The target was a bacterial YhcG N-terminal domain-containing protein.

Target sequence: MADGMSMKDTPTPTSLAGYADWLASLKRRIHHARQRAALAVNQELIGLYWQISRDILQRQAEQGWGTKVIDRLSRDLRTAFPEMKGFSPRNLKYMRAFAESWPEPEFVQQLAAQLPWGHNQVMLDKLDTPRSRRWYASKAIEQLERELGTSGEGDTGA

The starting design was a minibinder of 79 residues in three helices.

Starting sequence: DNSGNAIAKAFFYSFMIKFAKKGLLTGSDLKEFLSIMKKFDELEEQEEVDEEVEDELFKMLASFFKKFAKKFVAYLAAQ

In silico complex, binder last:
Amino acid sequence: MADGMSMKDTPTPTSLAGYADWLASLKRRIHHARQRAALAVNQELIGLYWQISRDILQRQAEQGWGTKVIDRLSRDLRTAFPEMKGFSPRNLKYMRAFAESWPEPEFVQQLAAQLPWGHNQVMLDKLDTPRSRRWYASKAIEQLERELGTSGEGDTGA
Amino acid sequence: DNSGNAIAKAFFYSFMIKFAKKGLLTGSDLKEFLSIMKKFDELEEQEEVDEEVEDELFKMLASFFKKFAKKFVAYLAAQ
């Protein structure tokens, strides 16, 4: 008989009643905090690349630095910070295009705050090979087409 | 080379996804962006890179995002 109305007998908690729910909540809070911290690091990297690129743009305009400065800078930065990724010559040129597109620092901060986050940072950390980069680009394109409702139509002239 | 690392390239795709989700991206904008990125993919497959072609592609990318940035700023001002 389920006549176990044991409210009077609600014991001193020697059991772990509710521990699983509490632990699940704690795990969610830890995941959320980790994602916020990773976003903050990503925003700092965006700001850093922007500053480097603004300096390059100004010195190319004011001091006649040629396109070879990117190659020199790439070598020097990779030598000084061998553990850091993102200092290839082509990557520095991408960052220069970014800084040319967004010349005001306040807009960079607003843009960085709008950066899509979630699990994309884990995937960006794994973009070590041309194959993984092509895979990422392919998935990004698929998502873009879904957001605009263009998937499934293909080329009508095909 | 440093694996042709295009971390910044991935950021450009991420920006586009964010803007598409906010309704700031038209089909014409997407087509233009993908055309530019396809040309980068073709350039990156070449063993010998034509620097004039590369410079023109980076100018096109900057011009595209500068135009798109104006749309984003207008969106924020309307909030």
């Amino acid at each position: 008989m389920a006549d176990g109305m044991s409210m009077k007998d609600t014991p001193t908690p020697t059991s772990l009643a509710g521990y699983a729910d509490w632990l699940a909540s704690l795990k969610r809070r830890i995941h959320h905090a980790r994602q916020r911290a990773a976003l903050a690091v990503n925003q700092e990297l965006i700001g850093l690349y922007w500053q480097i690129s603004r300096d390059i743009l100004q010195r190319q305009a004011e001091q006649g630095w040629g396109t070879k400065v990117i190659d020199r800078l790439s070598r020097d930065l990779r030598t000084a910070f061998p553990e850091m990724k993102g200092f290839s010559p082509r990557n520095l040129k991408y960052m220069r295009a970014f800084a040319e597109s967004w010349p005001e620092p306040e807009f960079v901060q607003q843009l960085a705050a709008q950066l899509p986050w979630g699990h994309n940072q884990v995937m960006l950390d794994k973009l070590d090979t041309p194959r993984s980069r092509r895979w990422y680009a392919s998935k990004a394109i698929e998502q873009l087409e879904r957001e605009l409702g263009t998937s499934g139509e293909g080329d009508t002239g095909a | 080379d440093n694996s042709g690392n295009a971390i910044a390239k991935a950021f450009f795709y991420s920006f586009m996804i964010k803007f598409a989700k906010k309704g700031l991206l038209t089909g014409s904008d997407l087509k233009e962006f993908l055309s530019i990125m396809k040309k980068f993919d073709e350039l990156e497959e070449q063993e010998e890179v034509d620097e004039e072609v590369e410079d023109e592609l980076f100018k096109m990318l900057a011009s595209f995002f500068k135009k798109f940035a104006k749309k984003f700023v207008a969106y924020l001002a309307a909030q």

The site on the target was mostly helical. Its hydrophobic centre included Tyr94, Phe98, Trp102 and Leu111, with the basic Arg90 and Lys93 at one edge and a helix running through Arg133 to Leu148 at another. The binder's first helix made most of the contacts, supported by the other two. Whether each change raised or lowered binding was a computational prediction, as was every structure, and none was checked by measurement.

Each round started from the incumbent, the best design up to that point. Below, mutated residues belong to the binder, and the residues they touched belong to the target.

## Round 1: positions 1 and 18

The first variant had phenylalanine in place of Asp1, a loop residue with no lasting target contact, and arginine in place of Lys18, which lay against Gln114 and Pro116. The pair was predicted to be tolerated, with no clear gain, and was not kept. Arg18 stayed beside Gln114 and hydrogen-bonded to its backbone but left Pro116, perhaps an even trade.

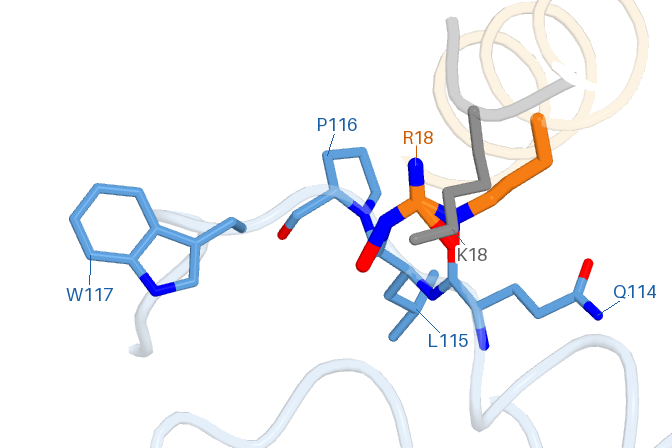
Arginine (orange) in place of Lys18 (gray), with target Gln114, Leu115, Pro116 and Trp117 (blue). Each close-up shows one of several predicted models, with close polar atoms joined by dashes; only those that persist from model to model count as bonds in the text.

## Round 2: position 72

Asparagine went in place of Phe72, which reached from the third helix to Trp102, Leu111 and Gln114. This was predicted to be advantageous, and the variant became the incumbent. Asn72 had no regular partner, while binder Phe15 picked up Trp102 and binder Ala6 met Leu127. The interface may have resettled, but the contacts did not clearly explain the gain.

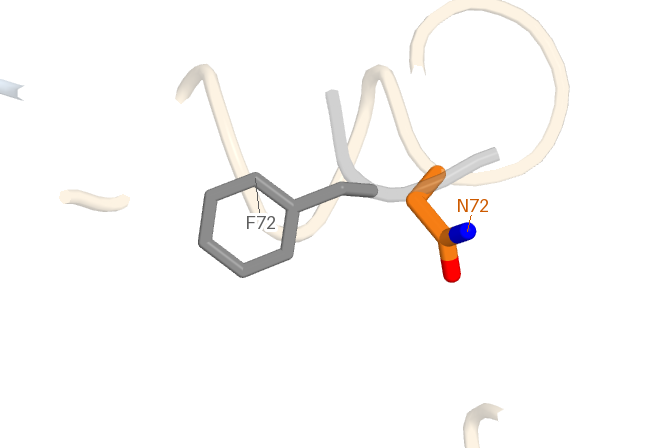
Asparagine in place of Phe72, with the old binder laid onto the new pose and no target residue near enough to draw.

## Round 3: position 15

Phe15, in the first helix, sat among Phe98, Trp102 and Leu111. Asparagine in its place was predicted to be severely damaging, and the binder could no longer be positioned reliably. A small polar amide probably could not fill this hydrophobic pocket, and would have shed water there for little return.

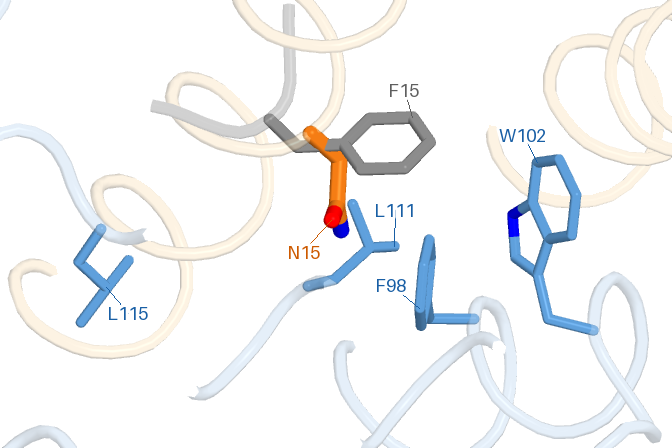
Asparagine in place of Phe15, with target Phe98, Trp102, Leu111 and Leu115.

## Round 4: position 18

Valine was tried in place of Lys18, which now touched Leu111 and Leu115. The mutation was predicted to be tolerated, and the incumbent stood. Val18 rested against Leu111 and Gln114, suggesting that a positive charge was dispensable here and that a short hydrocarbon served about as well as the stem of lysine.

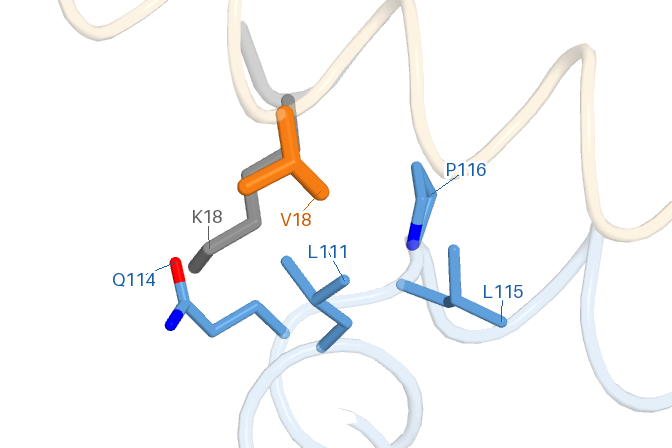
Valine in place of Lys18, beside target Leu111, Gln114, Leu115 and Pro116.

## Round 5: positions 1, 20, 43 and 65

This variant carried tyrosine in place of Asp1, isoleucine in place of both Ala20 and Leu43, and lysine in place of Phe65. Asp1 had grazed the target's Arg78 and Ser88, and Leu43 had grazed Arg90; Ala20 had met Glu147, and Phe65 had met Phe98. The set was predicted to be highly damaging and gave no dependable bound arrangement. A charge beside Phe98 was a plausible cause, although no mutation was isolated.

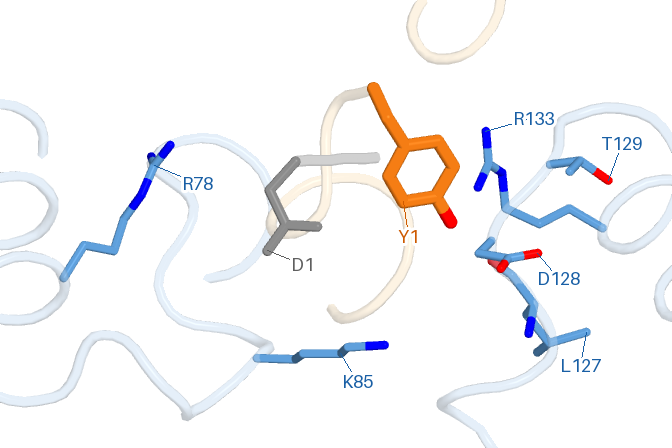
Tyrosine in place of Asp1, laid onto the earlier design's pose, with target Arg78, Lys85, Asp128 and Arg133.

## Round 6: position 9

Alanine went in place of Lys9, a first-helix residue lying against Tyr94. It was predicted to be damaging. Ala9 no longer reached Tyr94 and only brushed Arg133. Binder Glu44 gained a salt bridge to Arg133, but this apparently did not make up for the loss of a long side chain's packing surface.

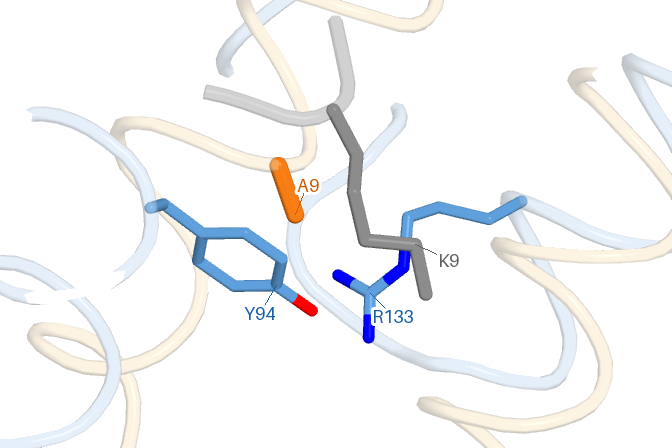
Alanine in place of Lys9, with target Tyr94 and Arg133.

## Round 7: positions 34 and 65

Leu34, in the second helix, touched Ile141, and Phe65, in the third, touched Phe98. Isoleucine in place of Leu34 with tyrosine in place of Phe65 was predicted to be damaging. Ile34 kept its partner, whereas Tyr65 left Phe98 and merely skimmed Ser101 and Trp102. The added hydroxyl may have displaced the ring, though a cost from isoleucine could not be excluded.

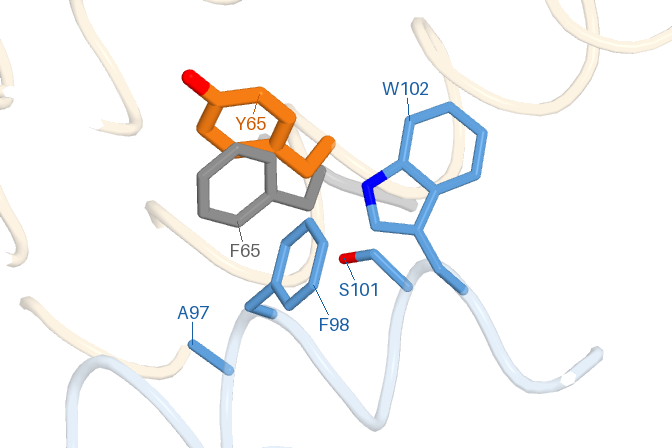
Tyrosine in place of Phe65, near target Ala97, Phe98, Ser101 and Trp102.

## Round 8: positions 8, 12, 31 and 79

The mutations were serine in place of Ala8, histidine in place of Phe12, leucine in place of Lys31 and tyrosine in place of Gln79. Ala8 and Phe12 both lay against Tyr94 and Met95, and Ala8 made a backbone hydrogen bond with Asn91. Lys31 had no regular partner, and Gln79 just reached Gln110. Together they were predicted to be severely damaging, with no trustworthy model of the complex. Added polarity at positions 8 and 12 seemed the likeliest cause, but was not tested separately.

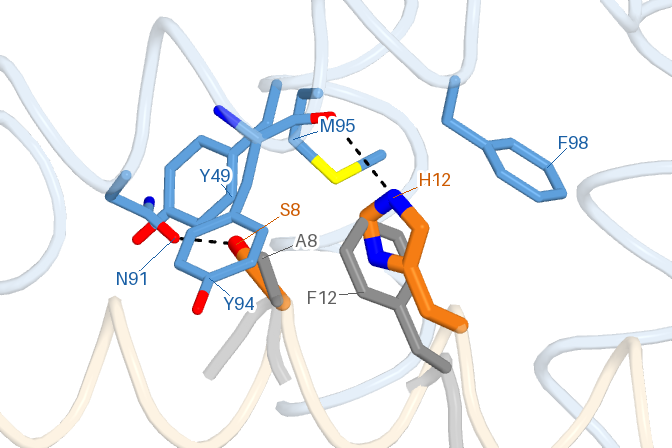
Serine in place of Ala8 and histidine in place of Phe12, with target Tyr49, Asn91, Tyr94, Met95 and Phe98.

## Round 9: position 61

Tryptophan was put in place of Leu61, which faced Tyr94 and Ala97 from the third helix. The change was predicted to be strongly damaging. Trp61 retained only Ala97, and binder Ala8 lost both its hydrogen bond with Asn91 and its contact with Met95. The bulky indole probably wedged the surfaces apart, disturbing even the first helix.

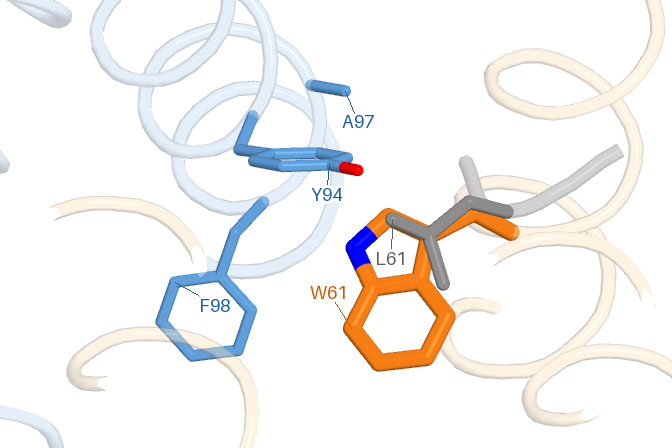
Tryptophan in place of Leu61, with target Tyr94, Ala97 and Phe98.

## Round 10: position 5

Near the start of the first helix, Asn5 rested against Arg90. Aspartate in its place was predicted to be advantageous and was carried forward. Asp5 formed a hydrogen bond with Ser88. A carboxylate is a good hydrogen-bond acceptor and may also have suited this basic edge of the site, although no salt bridge appeared.

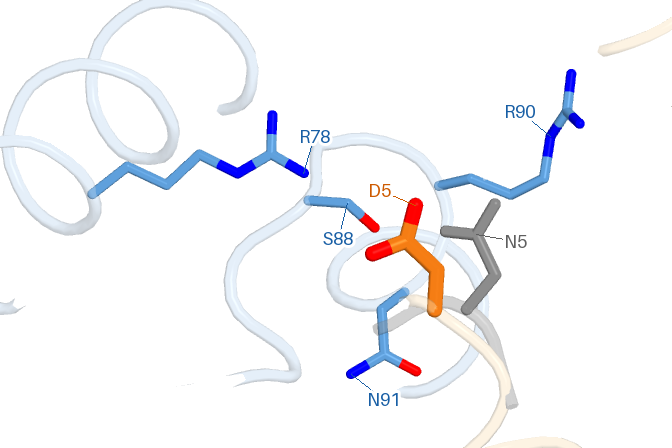
Aspartate in place of Asn5, among target Arg78, Ser88, Arg90 and Asn91.

## Round 11: positions 8 and 14

Phenylalanine went in place of Ala8, which contacted Asn91, Tyr94 and Met95, and threonine in place of Ser14, which touched Leu115. The pair was predicted to be damaging. Phe8 additionally reached the target's Tyr49 but lost the backbone hydrogen bond with Asn91, while Thr14 bonded to Tyr136. The ring may have prevented close approach of the helix, though either mutation could have contributed.

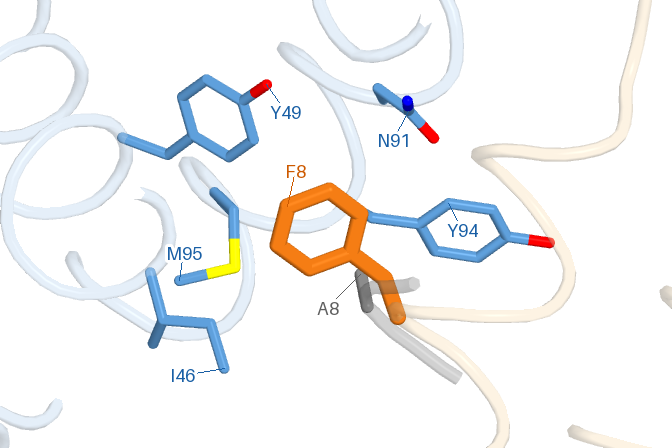
Phenylalanine in place of Ala8, with target Ile46, Tyr49, Asn91, Tyr94 and Met95.

## Round 12: positions 8, 16, 18 and 58

This round combined tyrosine in place of Ala8, isoleucine in place of Met16, leucine in place of Lys18 and glutamine in place of Phe58. Ala8 sat as before; Met16 touched Leu144, Lys18 touched Gln114 and Leu115, and Phe58 covered Lys93 and Tyr94. The combination was predicted to be very damaging. Tyr8 lacked the hydrogen bond with Asn91, Leu18 lost Leu115 and Gln58 lost Lys93, while Ile16 kept Leu144. Crowding at position 8 and thinner packing elsewhere may both have mattered.

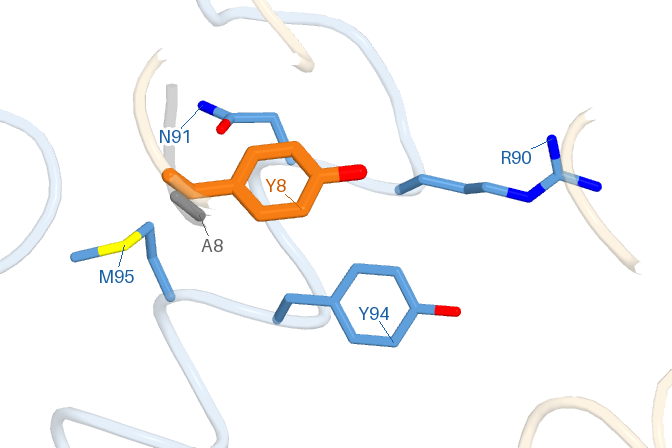
Tyrosine in place of Ala8, beside target Arg90, Asn91, Tyr94 and Met95.

## Round 13: position 65

Leucine was tried in place of Phe65, the partner of Phe98. On its own, this mutation was predicted to be damaging. Leu65 made only glancing contact with Ala97, Phe98, Ser101 and Trp102. Hydrophobic character alone therefore seemed insufficient, and the position probably needed the reach and flat face of a phenyl ring.

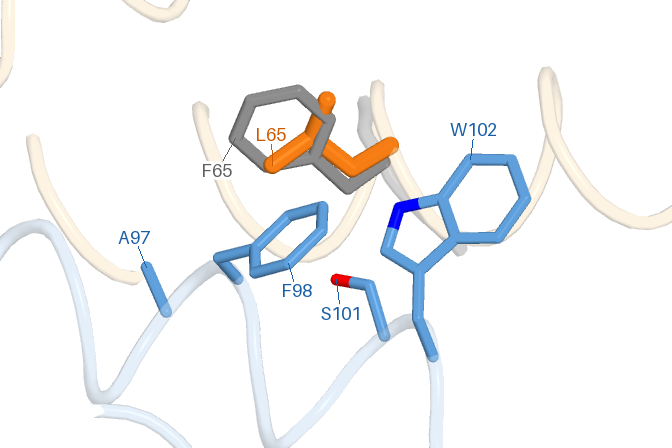
Leucine in place of Phe65, with target Ala97, Phe98, Ser101 and Trp102.

## Round 14: positions 5, 44, 65 and 76

The variant had glutamine in place of Asp5, tyrosine in place of Glu44, and isoleucine in place of both Phe65 and Leu76. Asp5 had bonded to Ser88, and Glu44 to Tyr94 while touching Arg90. Phe65 had met Phe98, and Leu76 had met Trp102 and Phe107. These changes were predicted to be severely damaging and left the binder's placement uncertain. Losing the ring at position 65 probably contributed, given round 13, but the other effects could not be separated.

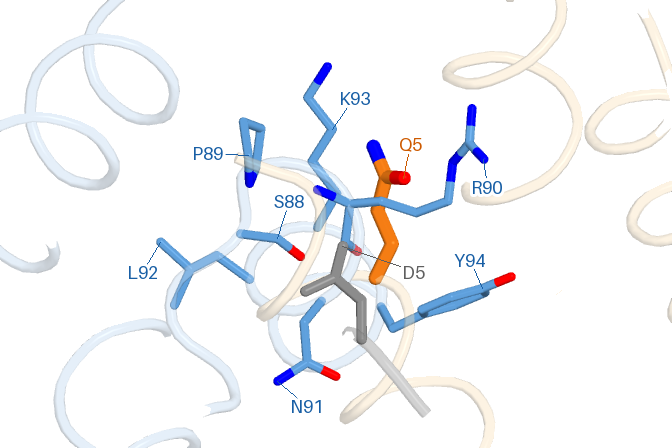
Glutamine in place of Asp5, laid onto the earlier design's pose, with target Ser88 through Tyr94.

## Round 15: positions 9 and 69

Tyrosine went in place of Lys9, which touched Tyr94, and arginine in place of Ala69, which touched Trp102 from the third helix. The pair was predicted to be advantageous, and both entered the incumbent. Tyr9 kept Tyr94 and added Arg133 and Ala137. Arg69 kept Trp102, hydrogen-bonded to the backbone of Ser101 and formed a salt bridge with Glu104. Broader packing, the new charge pair or both could have produced the gain.

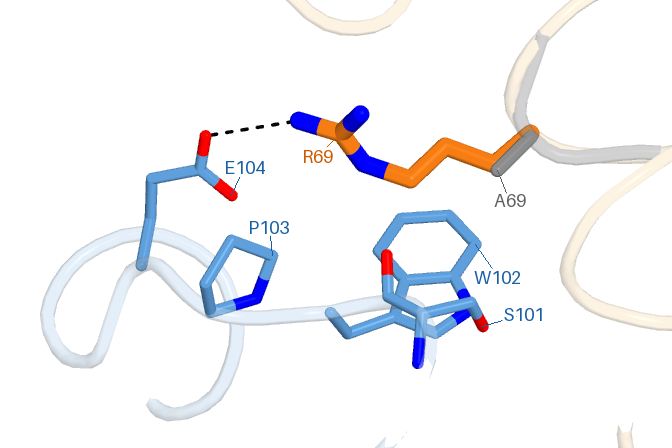
Arginine in place of Ala69, with target Ser101, Trp102, Pro103 and Glu104.

## Round 16: positions 5, 15, 18 and 72

Asparagine in place of Asp5 and phenylalanine in place of Asn72 brought back two starting residues, alongside methionine in place of Phe15 and tyrosine in place of Lys18. Asp5 had lain against Arg90 and Arg133, and Asn72 had been free of the target. Phe15 had touched Phe98, Trp102 and Leu111, while Lys18 had touched Leu111, Leu115 and Pro116 and bonded to Gln114. The set was predicted to be advantageous, and all four were kept.

Phe72 now spanned Trp102, Phe107, Gln110 and Leu111, and Met15 held Phe98 and Leu111. Tyr18 lay along Leu111, Gln114 and Leu115, preserving the hydrogen bond, and Asn5 met Tyr94 and Arg133. Flexible methionine may have made room for the ring at position 72, which would fit round 2, but that coupling was not isolated.

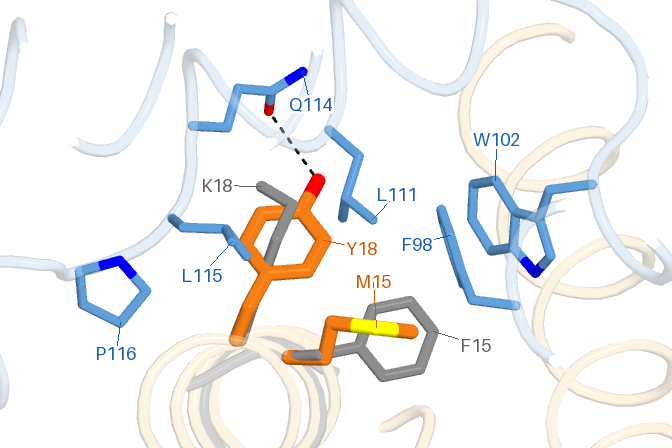
Tyrosine in place of Lys18 and methionine in place of Phe15, with target Phe98, Trp102, Leu111, Gln114 and Leu115.

## Round 17: position 10

Ala10, in the first helix, touched Asn120 and shared a backbone hydrogen bond with it. Tyrosine in its place was predicted to be tolerated but was not adopted. Tyr10 reached the target's Val41, Trp117, Asn120, Val122 and Tyr136. The hydrogen bond disappeared, possibly cancelling the benefit of wider packing.

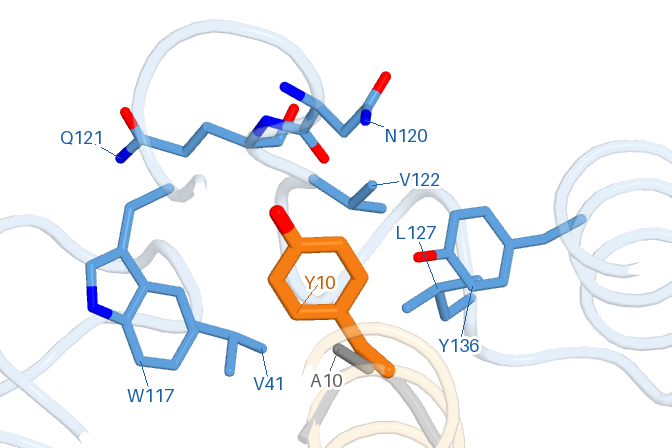
Tyrosine in place of Ala10, among target Val41, Trp117, Asn120, Val122 and Tyr136.

## Round 18: position 72

Leucine went in place of Phe72, which covered Trp102, Phe107, Gln110 and Leu111. The mutation was predicted to be damaging. Leu72 kept the aromatic partners but fell short of Gln110 and Leu111, suggesting that the full ring was useful among its present neighbours.

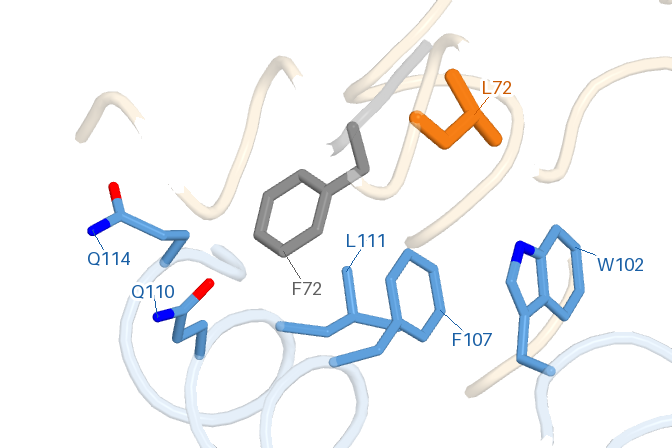
Leucine in place of Phe72, with target Trp102, Phe107, Gln110, Leu111 and Gln114.

## Round 19: positions 5, 8, 12 and 72

The mutations were lysine in place of Asn5, tyrosine in place of Ala8, methionine in place of Phe12 and alanine in place of Phe72. The first three old residues all touched Tyr94, with Asn5 also meeting Arg133 and Ala8 bonding to Asn91; Phe72 sat as before. The combination was predicted to be highly damaging, and the binder shifted on the target. Lys5 came near the like-charged Arg90, Tyr8 lost the Asn91 bond, Met12 had no stable contact, and Ala72 kept only Trp102 and Phe107. Repulsion, crowding and lost packing were all plausible causes.

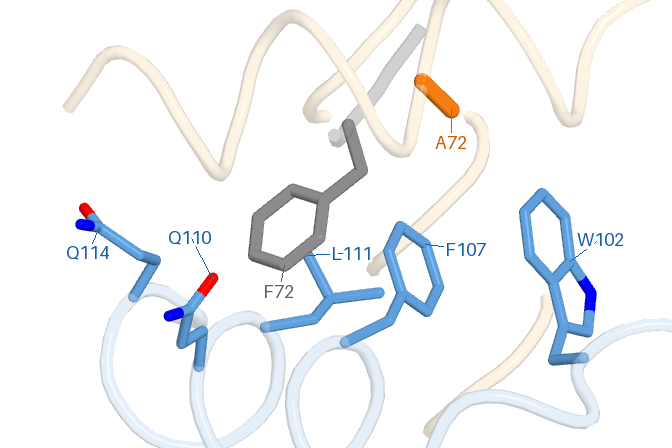
Alanine in place of Phe72, near target Trp102, Phe107, Gln110, Leu111 and Gln114.

## The final design and what the predictions favored

The best design was the incumbent from round 16, predicted to bind far better than the start. It differed from the start by tyrosine in place of Lys9, methionine in place of Phe15, tyrosine in place of Lys18 and arginine in place of Ala69.

Final sequence: DNSGNAIAYAFFYSMMIYFAKKGLLTGSDLKEFLSIMKKFDELEEQEEVDEEVEDELFKMLASFFKKFRKKFVAYLAAQ

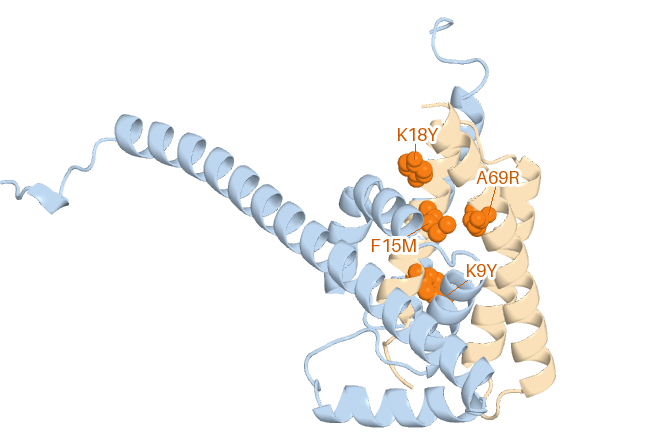
The final complex, with the target pale blue, the binder pale orange and side chains that differ from the start as orange spheres.

The predictions favored a largely hydrophobic first helix set close against the target. Binder Ala8 kept its backbone hydrogen bond with Asn91, while binder Phe11, Phe12 and Met15 covered the patch around Tyr94, Phe98 and Leu111. Position 9 favored a large side chain over alanine, and positions 10 and 18 were more permissive. Binder Tyr13, Met16, Ile17, Leu30 and Leu34 lined the target helix around Leu144, though none was tested alone.

On the third helix, the predictions favored leucine over tryptophan at position 61 and phenylalanine at position 65. They favored phenylalanine at position 72 in the final setting, though not in the starting one. At the rim, the final model paired opposite charges: binder Glu44 with Arg133, binder Glu54 with Arg90 and Lys93, and binder Arg69 with Glu104.

The changes most clearly disfavored were a small polar residue at position 15, truncation at 9, extra bulk at 61 and loss of the ring at 65. On the evidence of combined mutations only, the predictions also argued against aromatic rings at position 8, replacing Phe12, and a positive charge at position 5 beside the target's Arg90.